The target is a PKD/Chitinase domain-containing protein from Chloroflexota, possibly a single domain of it: MPNGDKFGIGDEVKVIIRVSDPDGVKLFKWGVFTQNNVAVEGGDRNCGNATECGIDEEFEAVLEGTFQVGVEAEDANGKRTIETKQIYVG

The starting binder is a nanobody: EVQLVESGGGLVQAGGSLRLSCAASGRNFSLYNMGWFRQAPGKERTFVARIDSFGDTPYYADSVKGRFTISRDNAKNTVYLQMNSLKPEDTAIYYCAAWGWFSSEGFADYWGQGTQVTVSS

Folding the sequences together gives this model.
């Protein structure tokens, strides 16, 4: 899990993503956006249909405000799911 | 911020082809959904094509399906619209658009200034 939902400027924000699907995970993409939908961080991972897949990433919090974080994944059968979360940097 | 600059418009005879380009500035181009809209004189801006950031999946308005192809090159921060078999009704200002994952339905976050396409009979 990241360092919770609240951070200060200069904090290290850890992004820990774990995706699992018994049919296999094809790929996932993640992104961090400002309230005005400006992308500030993100990435993707080709999971090769592994049943479990993930990343451990980090970035420095350099902007104040509320941010929306999303993860979208596609399994081996083409089923797409999305999970979202809001974080605050103050 | 994202800034979008279209190019490639012009005058072409019916049946001809044009390729539009949209150069994007800013970070994280690959995270944005990209698209093209057009506005004919006296009409509202309408959807032409979009290419989602996830899976690079294209979607087209029925009026252009089979004739237009959208593509993107994330390394060059560019989205393209290949327009074949052009018809006079394709005459319009074509706008490049971009949006993040959390945009309101039917709303693009960023727009270019547009490029004129004129198709003569």
């Amino acid at each position: 899990m990241p360092n919770g939902d609240k951070f200060g400027i200069g904090d290290e924000v850890k992004v820990i993503i774990r995706v699992s699907d018994p049919d296999g995970v094809k790929l996932f993409k993640w992104g961090v956006f400002t309230q005005n939908n400006v992308a500030v961080e993100g990435g993707d991972r080709n999971c090769g249909n592994a049943t479990e897949c993930g990343i451990d990433e980090e970035f420095e919090a350099v902007l104040e405000g509320t941010f929306q974080v999303g993860v979208e994944a596609e399994d081996a059968n083409g089923k797409r799911t999305i999970e979202t979360k809001q974080i605050y940097v103050g | 911020e994202v800034q979008l600059v279209e190019s490639g418009g012009g005058l072409v005879q019916a049946g001809g082809s044009l390729r539009l380009s949209c150069a994007a500035s800013g970070r994280n181009f690959s995270l944005y959904n990209m698209g093209w809209f057009r506005q004919a004189p006296g009409k509202e801006r309408t959807f032409v094509a979009r290419i989602d950031s996830f899976g690079d999946t294209p979607y087209y308005a029925d009026s252009v399906k089979g004739r237009f192809t959208i593509s993107r090159d994330n390394a060059k921060n560019t989205v393209y619209l290949q327009m074949n078999s052009l018809k006079p009704e394709d005459t319009a200002i074509y706008y490049c658009a971009a949006w993040g994952w959390f945009s309101s339905e039917g709303f693009a976050d960023y727009w270019g200034q547009g490029t004129q396409v004129t198709v003569s009979s």

Both chains are numbered sequentially, without antibody numbering. The site is a face of target strands bearing Lys29, Phe33, Glu72 and Arg80, bordered by a loop from Asn36 to Ala39. Every complex here is a model, and every outcome a prediction rather than a measurement.

Binder Phe54, in CDR2, rests against target Leu27, Lys29, Glu72, Arg80 and their neighbours. Suppose F54Y were present: would predicted binding be poorer? Yes, poorer. The mutant has no reliable pose, but the added hydroxyl may fit badly among these side chains.

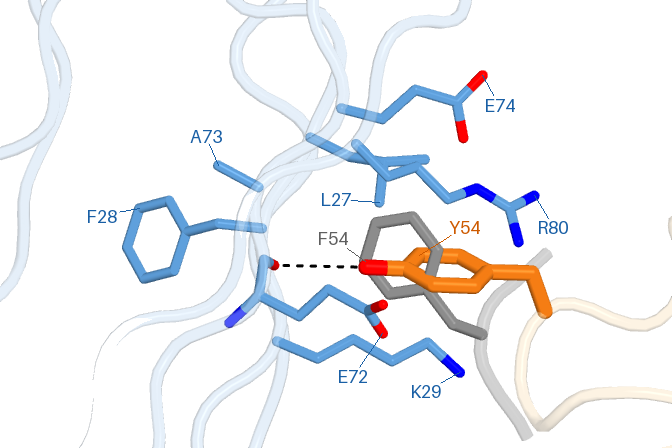
F54Y near target Leu27, Lys29, Glu72 and Arg80, with the old side chain gray, the new one orange and target residues blue. Here and below, any dashes link polar atoms that lie close in one sampled model; a bond that most other predictions lack is treated as absent in the text.

In CDR3, binder Trp101 covers target Lys29, Trp30, Phe33 and Gly70, while binder Asp109 meets target Asn37. How would you characterise the predicted outcome of W101V+D109H? Greatly impaired binding, with no dependable pose. Valine probably covers too little surface, though either change could be responsible.

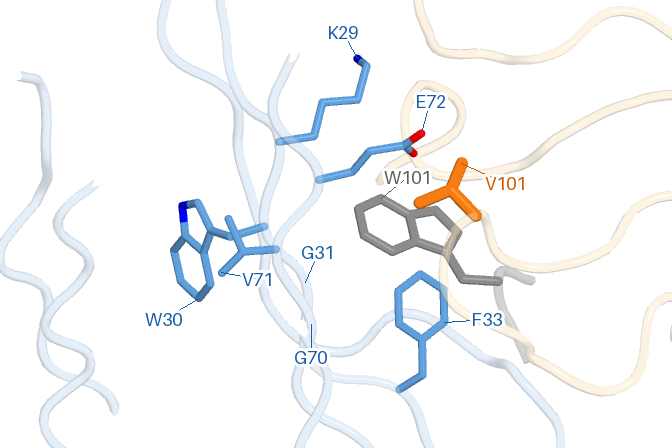
W101V near target Lys29, Trp30, Phe33 and Gly70.

Binder Tyr32, in CDR1, hydrogen-bonds to the backbone of target Ala39, Phe54 lies by target Leu27, and Phe102 contacts target Phe33, Gln68 and Thr84. Could Y32L+F54Y+F102L tighten the modelled hold? No, it is much looser, and the pose is uncertain. The loss exceeds that of F54Y alone, implicating at least one leucine.

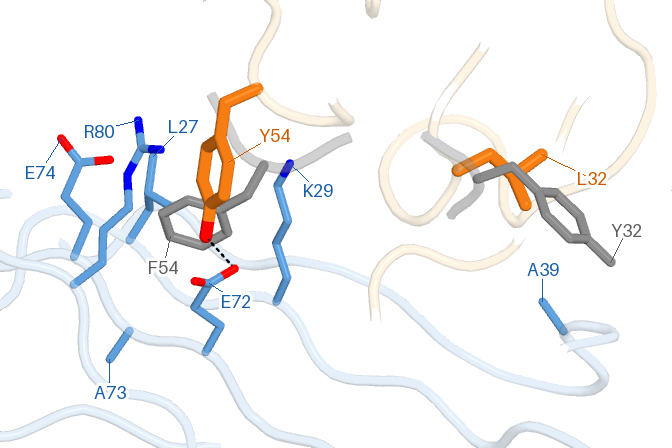
F54Y and Y32L near target Leu27, Lys29, Ala39 and Arg80.

The binder's Phe54 ring touches both acidic and basic target residues. Would F54R make a poorer binder in the model? Yes, a poorer one, lacking a convincing pose. Target Lys29 and Arg80 may repel arginine despite the nearby glutamates.

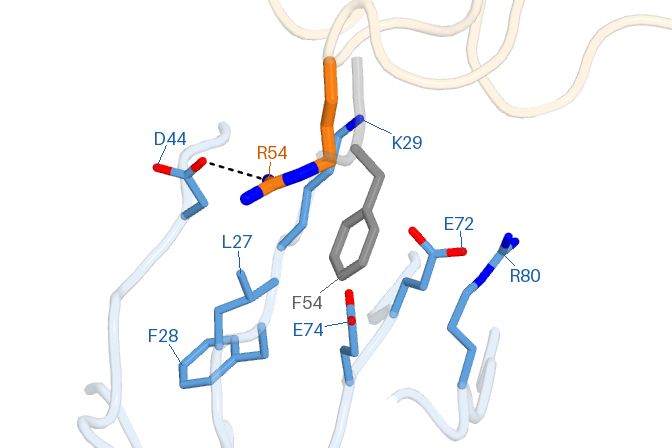
F54R near target Lys29, Glu72, Glu74 and Arg80.

What is the predicted outcome of F54G, which removes that ring from beside target Leu27 and Lys29? Impaired binding. No pose is trustworthy, but lost packing is a likely cause.

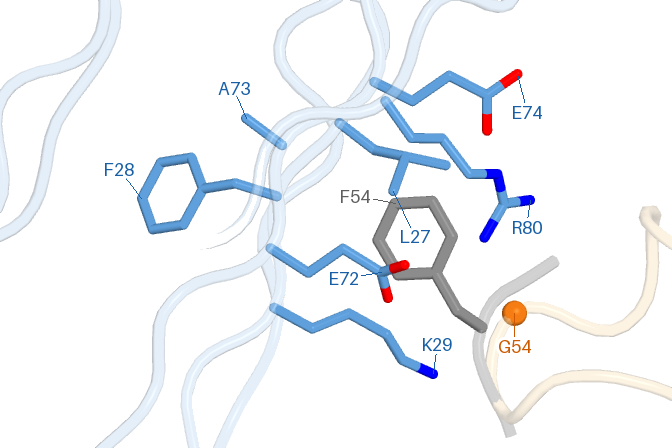
F54G near target Leu27, Lys29, Glu72 and Arg80.

Binder Tyr32 both packs against and hydrogen-bonds to target Ala39. Could Y32L alone give a tighter predicted hold? No, a far looser one, with no settled pose. Leucine has neither ring nor hydroxyl, so it presumably cannot anchor the target loop.

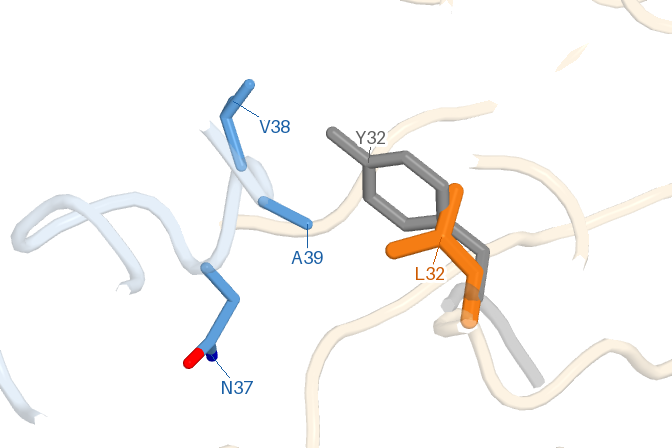
Y32L near target Asn37, Val38 and Ala39.

Binder Asn28 hydrogen-bonds to the backbone of target Ala39, and Tyr110 grazes target Asn36 to Val38. Suppose N28F+Y110F were present: would predicted binding suffer? No, it improves, and this mutant becomes the current lead. Binder Phe28 lies along target Ala39 to Gly42, and Phe110 settles against target Asn37 and Val38. Binder Tyr32 also gains a hydrogen bond to target Asn37, and Asp52 a salt bridge to target Arg80. Broader packing probably helps, though neither change is tested alone.

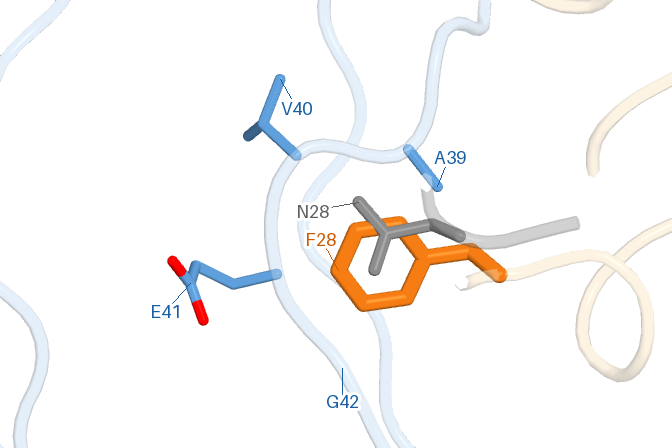
N28F near target Ala39, Val40, Glu41 and Gly42.

In the current lead, binder Leu31 contacts target Lys29 and Phe33, Tyr32 bonds to the target loop's backbone, and Ser53 brushes target Lys29. How would you describe predicted binding with L31R+Y32F+S53E? Severely impaired, with no reliable pose. Placing arginine beside target Lys29 and removing the tyrosine hydroxyl are both plausible causes.

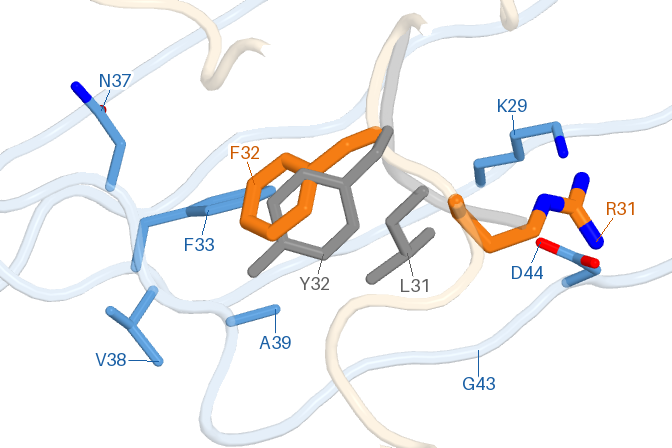
L31R and Y32F, laid onto the earlier design's pose, near target Lys29, Phe33, Asn37 and Ala39.

Binder Ser30 makes a backbone hydrogen bond to target Lys29, while Asp52 pairs with target Arg80 and Phe54 packs against it. Could S30Y+D52S+F54D strengthen the modelled hold? No, it loosens. Binder Tyr30 reaches target Gly43, but Ser52 loses steady contact. Binder Asp54 pairs with target Arg80 yet sits close to target Glu74, so repulsion and lost packing may outweigh the gains.

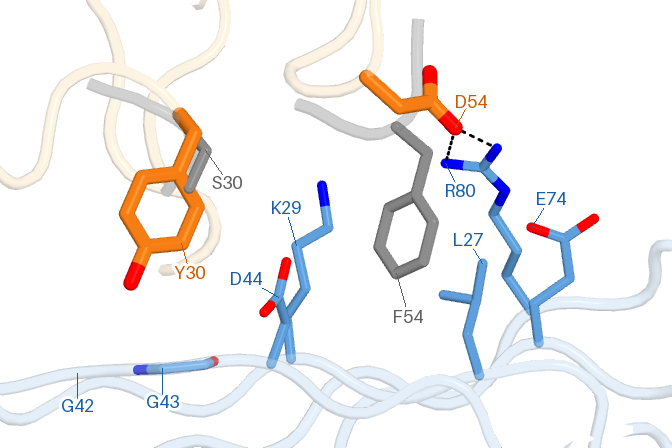
F54D and S30Y near target Lys29, Gly43, Glu74 and Arg80.

Binder Phe28 spans target Ala39 to Gly42, Asp52 pairs with target Arg80, and Phe102 leans on target Phe33. Would F28V+D52N+F102L be predicted to bind more poorly? Yes, more poorly. Binder Val28 keeps only target Ala39, and Asn52 cannot form the salt bridge. Binder Leu102 still packs, reaching target Gly70 and Ile82, so the other two changes seem likelier causes.

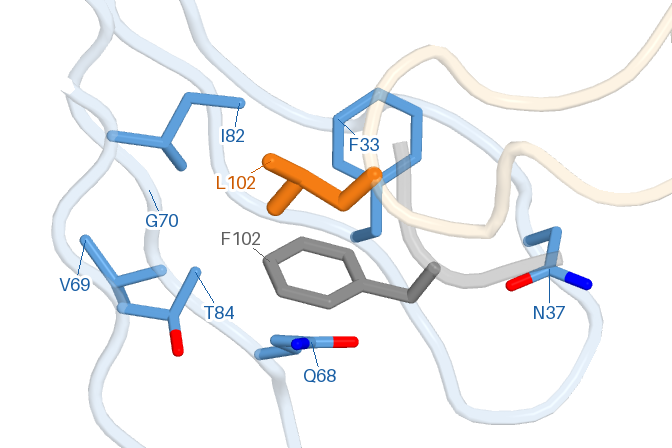
F102L near target Phe33, Gln68, Gly70 and Ile82.

Binder Leu31 and Phe54 both touch target Lys29, and Leu31 also meets target Phe33. What does the model predict for L31Q+F54L? Impaired binding. Binder Gln31 shifts to target Ala39, and Tyr32 loses its bond to target Asn37. Binder Leu54 stays well packed, so disturbance of CDR1 may be to blame, though the changes are not separated.

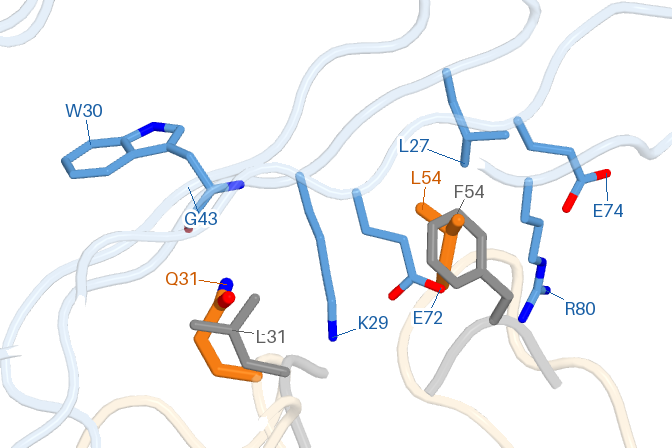
F54L and L31Q near target Leu27, Lys29, Glu72 and Arg80.

Binder Trp101 now covers target Lys29, Trp30, Phe33 and Gly70 to Glu72. Could W101T tighten the predicted hold? No, the hold is looser. Threonine only skims target Phe33 and Glu72. Binder Phe102 takes over some contacts but apparently cannot make up for the missing ring.

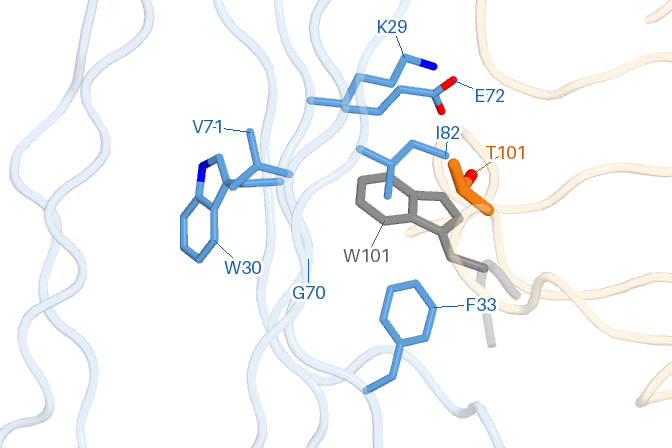
W101T near target Lys29, Trp30, Phe33 and Glu72.

Binder Leu31 sits against target Lys29 and Phe33, and Phe110 against target Asn37 and Val38. Suppose L31R+F110W were present: would modelled binding be poorer? Yes, far poorer, with no dependable pose. Both mutants carrying L31R fare badly, consistent with repulsion from target Lys29, although tryptophan's bulk could also contribute.

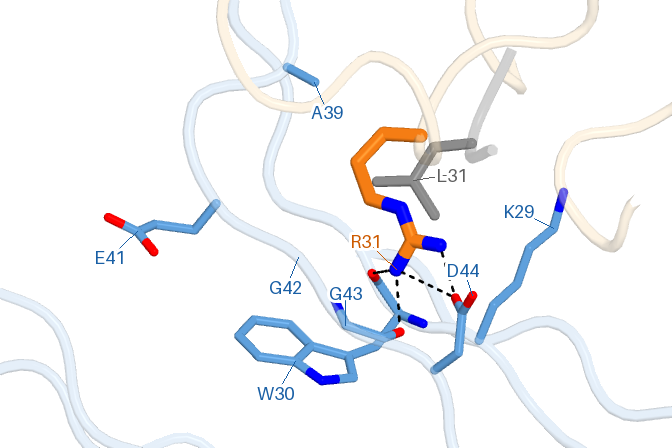
L31R near target Lys29, Trp30, Ala39 and Glu41.

Binder Asp56 pairs with target Arg80 while lying near target Glu74, and Phe102 contacts target Phe33, Gln68 and Thr84. How would you characterise predicted binding with D56E+F102R? It is impaired. Binder Glu56 has no lasting contact, and Arg102 just reaches target Thr84. Losing either the salt bridge or the ring's packing could explain this.

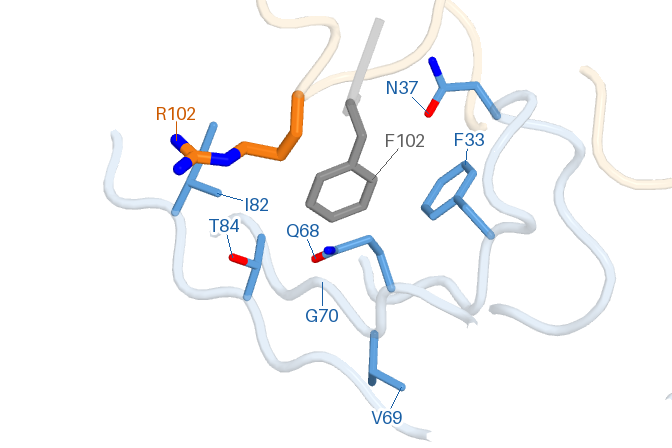
F102R near target Phe33, Gln68 and Thr84.

Binder Gly100 makes only glancing contact with target Phe33 and Asn37. Could G100P give a tighter modelled hold? Yes, a tighter one, and it joins N28F+Y110F in the current lead. Proline packs against both residues and may stiffen CDR3, while binder Trp101 gains a hydrogen bond to target Glu72. The gain comes despite binder Asp52 and Asp56 losing their salt bridges to target Arg80.

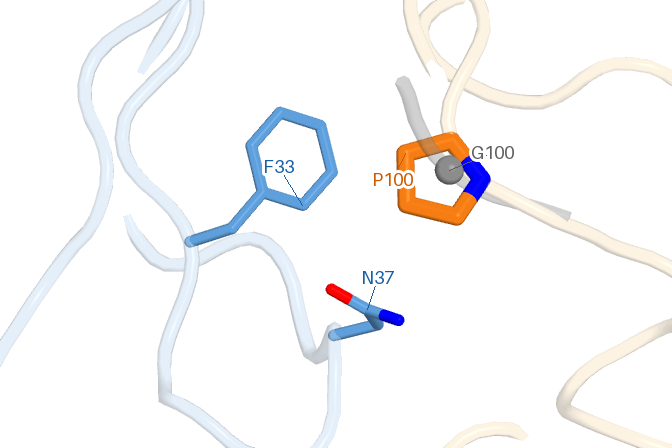
G100P near target Phe33 and Asn37.

Binder Phe28 lies along target Ala39 to Gly42, Tyr32 bonds to the backbone of target Asn37 and Ala39, and Ser53 brushes target Lys29. Would F28N+Y32F+S53T be a poorer binder in the model? Yes, a much poorer one. Binder Thr53 packs against target Lys29, but Asn28 retains only target Ala39. Binder Phe32 keeps its packing and loses both hydrogen bonds, suggesting that the hydroxyl matters, though its effect is not isolated.

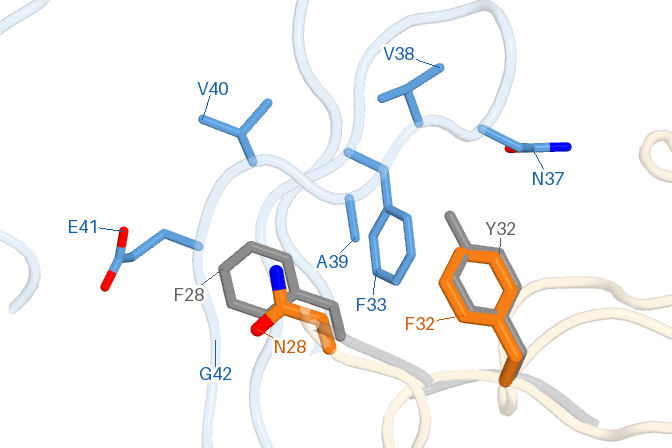
Y32F and F28N near target Phe33, Asn37, Ala39 and Glu41.

Binder Ser30 bonds through its backbone to target Lys29, Trp101 covers the patch around target Phe33 and bonds to target Glu72, and Ser103 has no steady contact. What is the predicted outcome of S30Y+W101F+S103R? Improved binding, making this the current lead. Binder Tyr30 keeps the backbone bond, adds one to the backbone of target Gly43, and packs against target Gly43 and Asp44. Binder Phe101 preserves most of the packing, Arg103 grazes target Asn37, and both salt bridges to target Arg80 return. Tyrosine's reach may help, but S30Y also appeared in a poorer mutant, and no single change can be credited.

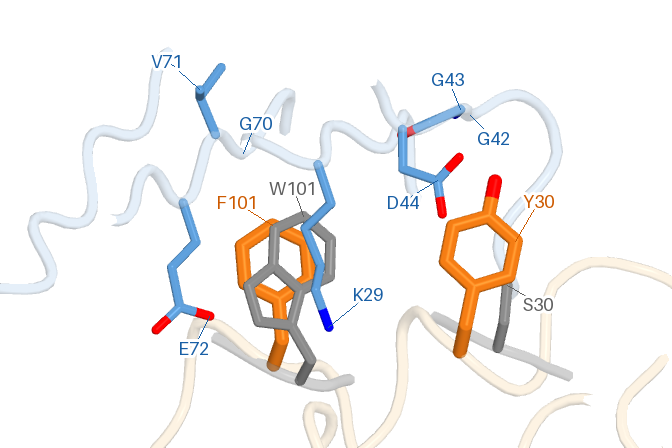
W101F and S30Y near target Lys29, Gly43, Asp44 and Glu72.

The best design overall carries N28F+S30Y+G100P+W101F+S103R+Y110F. It is predicted to bind far better than the starting nanobody, with moderate confidence in its modelled interface.

Its sequence is: EVQLVESGGGLVQAGGSLRLSCAASGRFFYLYNMGWFRQAPGKERTFVARIDSFGDTPYYADSVKGRFTISRDNAKNTVYLQMNSLKPEDTAIYYCAAWPFFRSEGFADFWGQGTQVTVSS

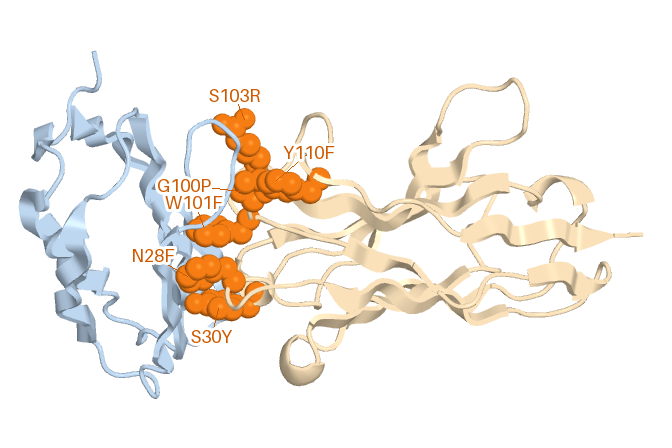
The final complex, with the target pale blue, the binder pale orange and side chains differing from the start as orange spheres.

For this target, the predictions favor rings laid across the strands and hydrogen bonds to exposed backbone. On the binder, they favor Tyr32 bonding to the target loop, Phe54 beside target Leu27 and Lys29, Pro100 against target Phe33 and Asn37, and an aromatic residue at 101. Support for binder Phe28, Tyr30, Leu31, Phe102 and Phe110 comes only from combined changes, as does support for Asp52 and Asp56, whose salt bridges to target Arg80 appear dispensable in one lead. The predictions argue against replacing binder Tyr32 or Phe54, putting a small side chain at 101 and, less certainly, placing arginine at 31 or 102.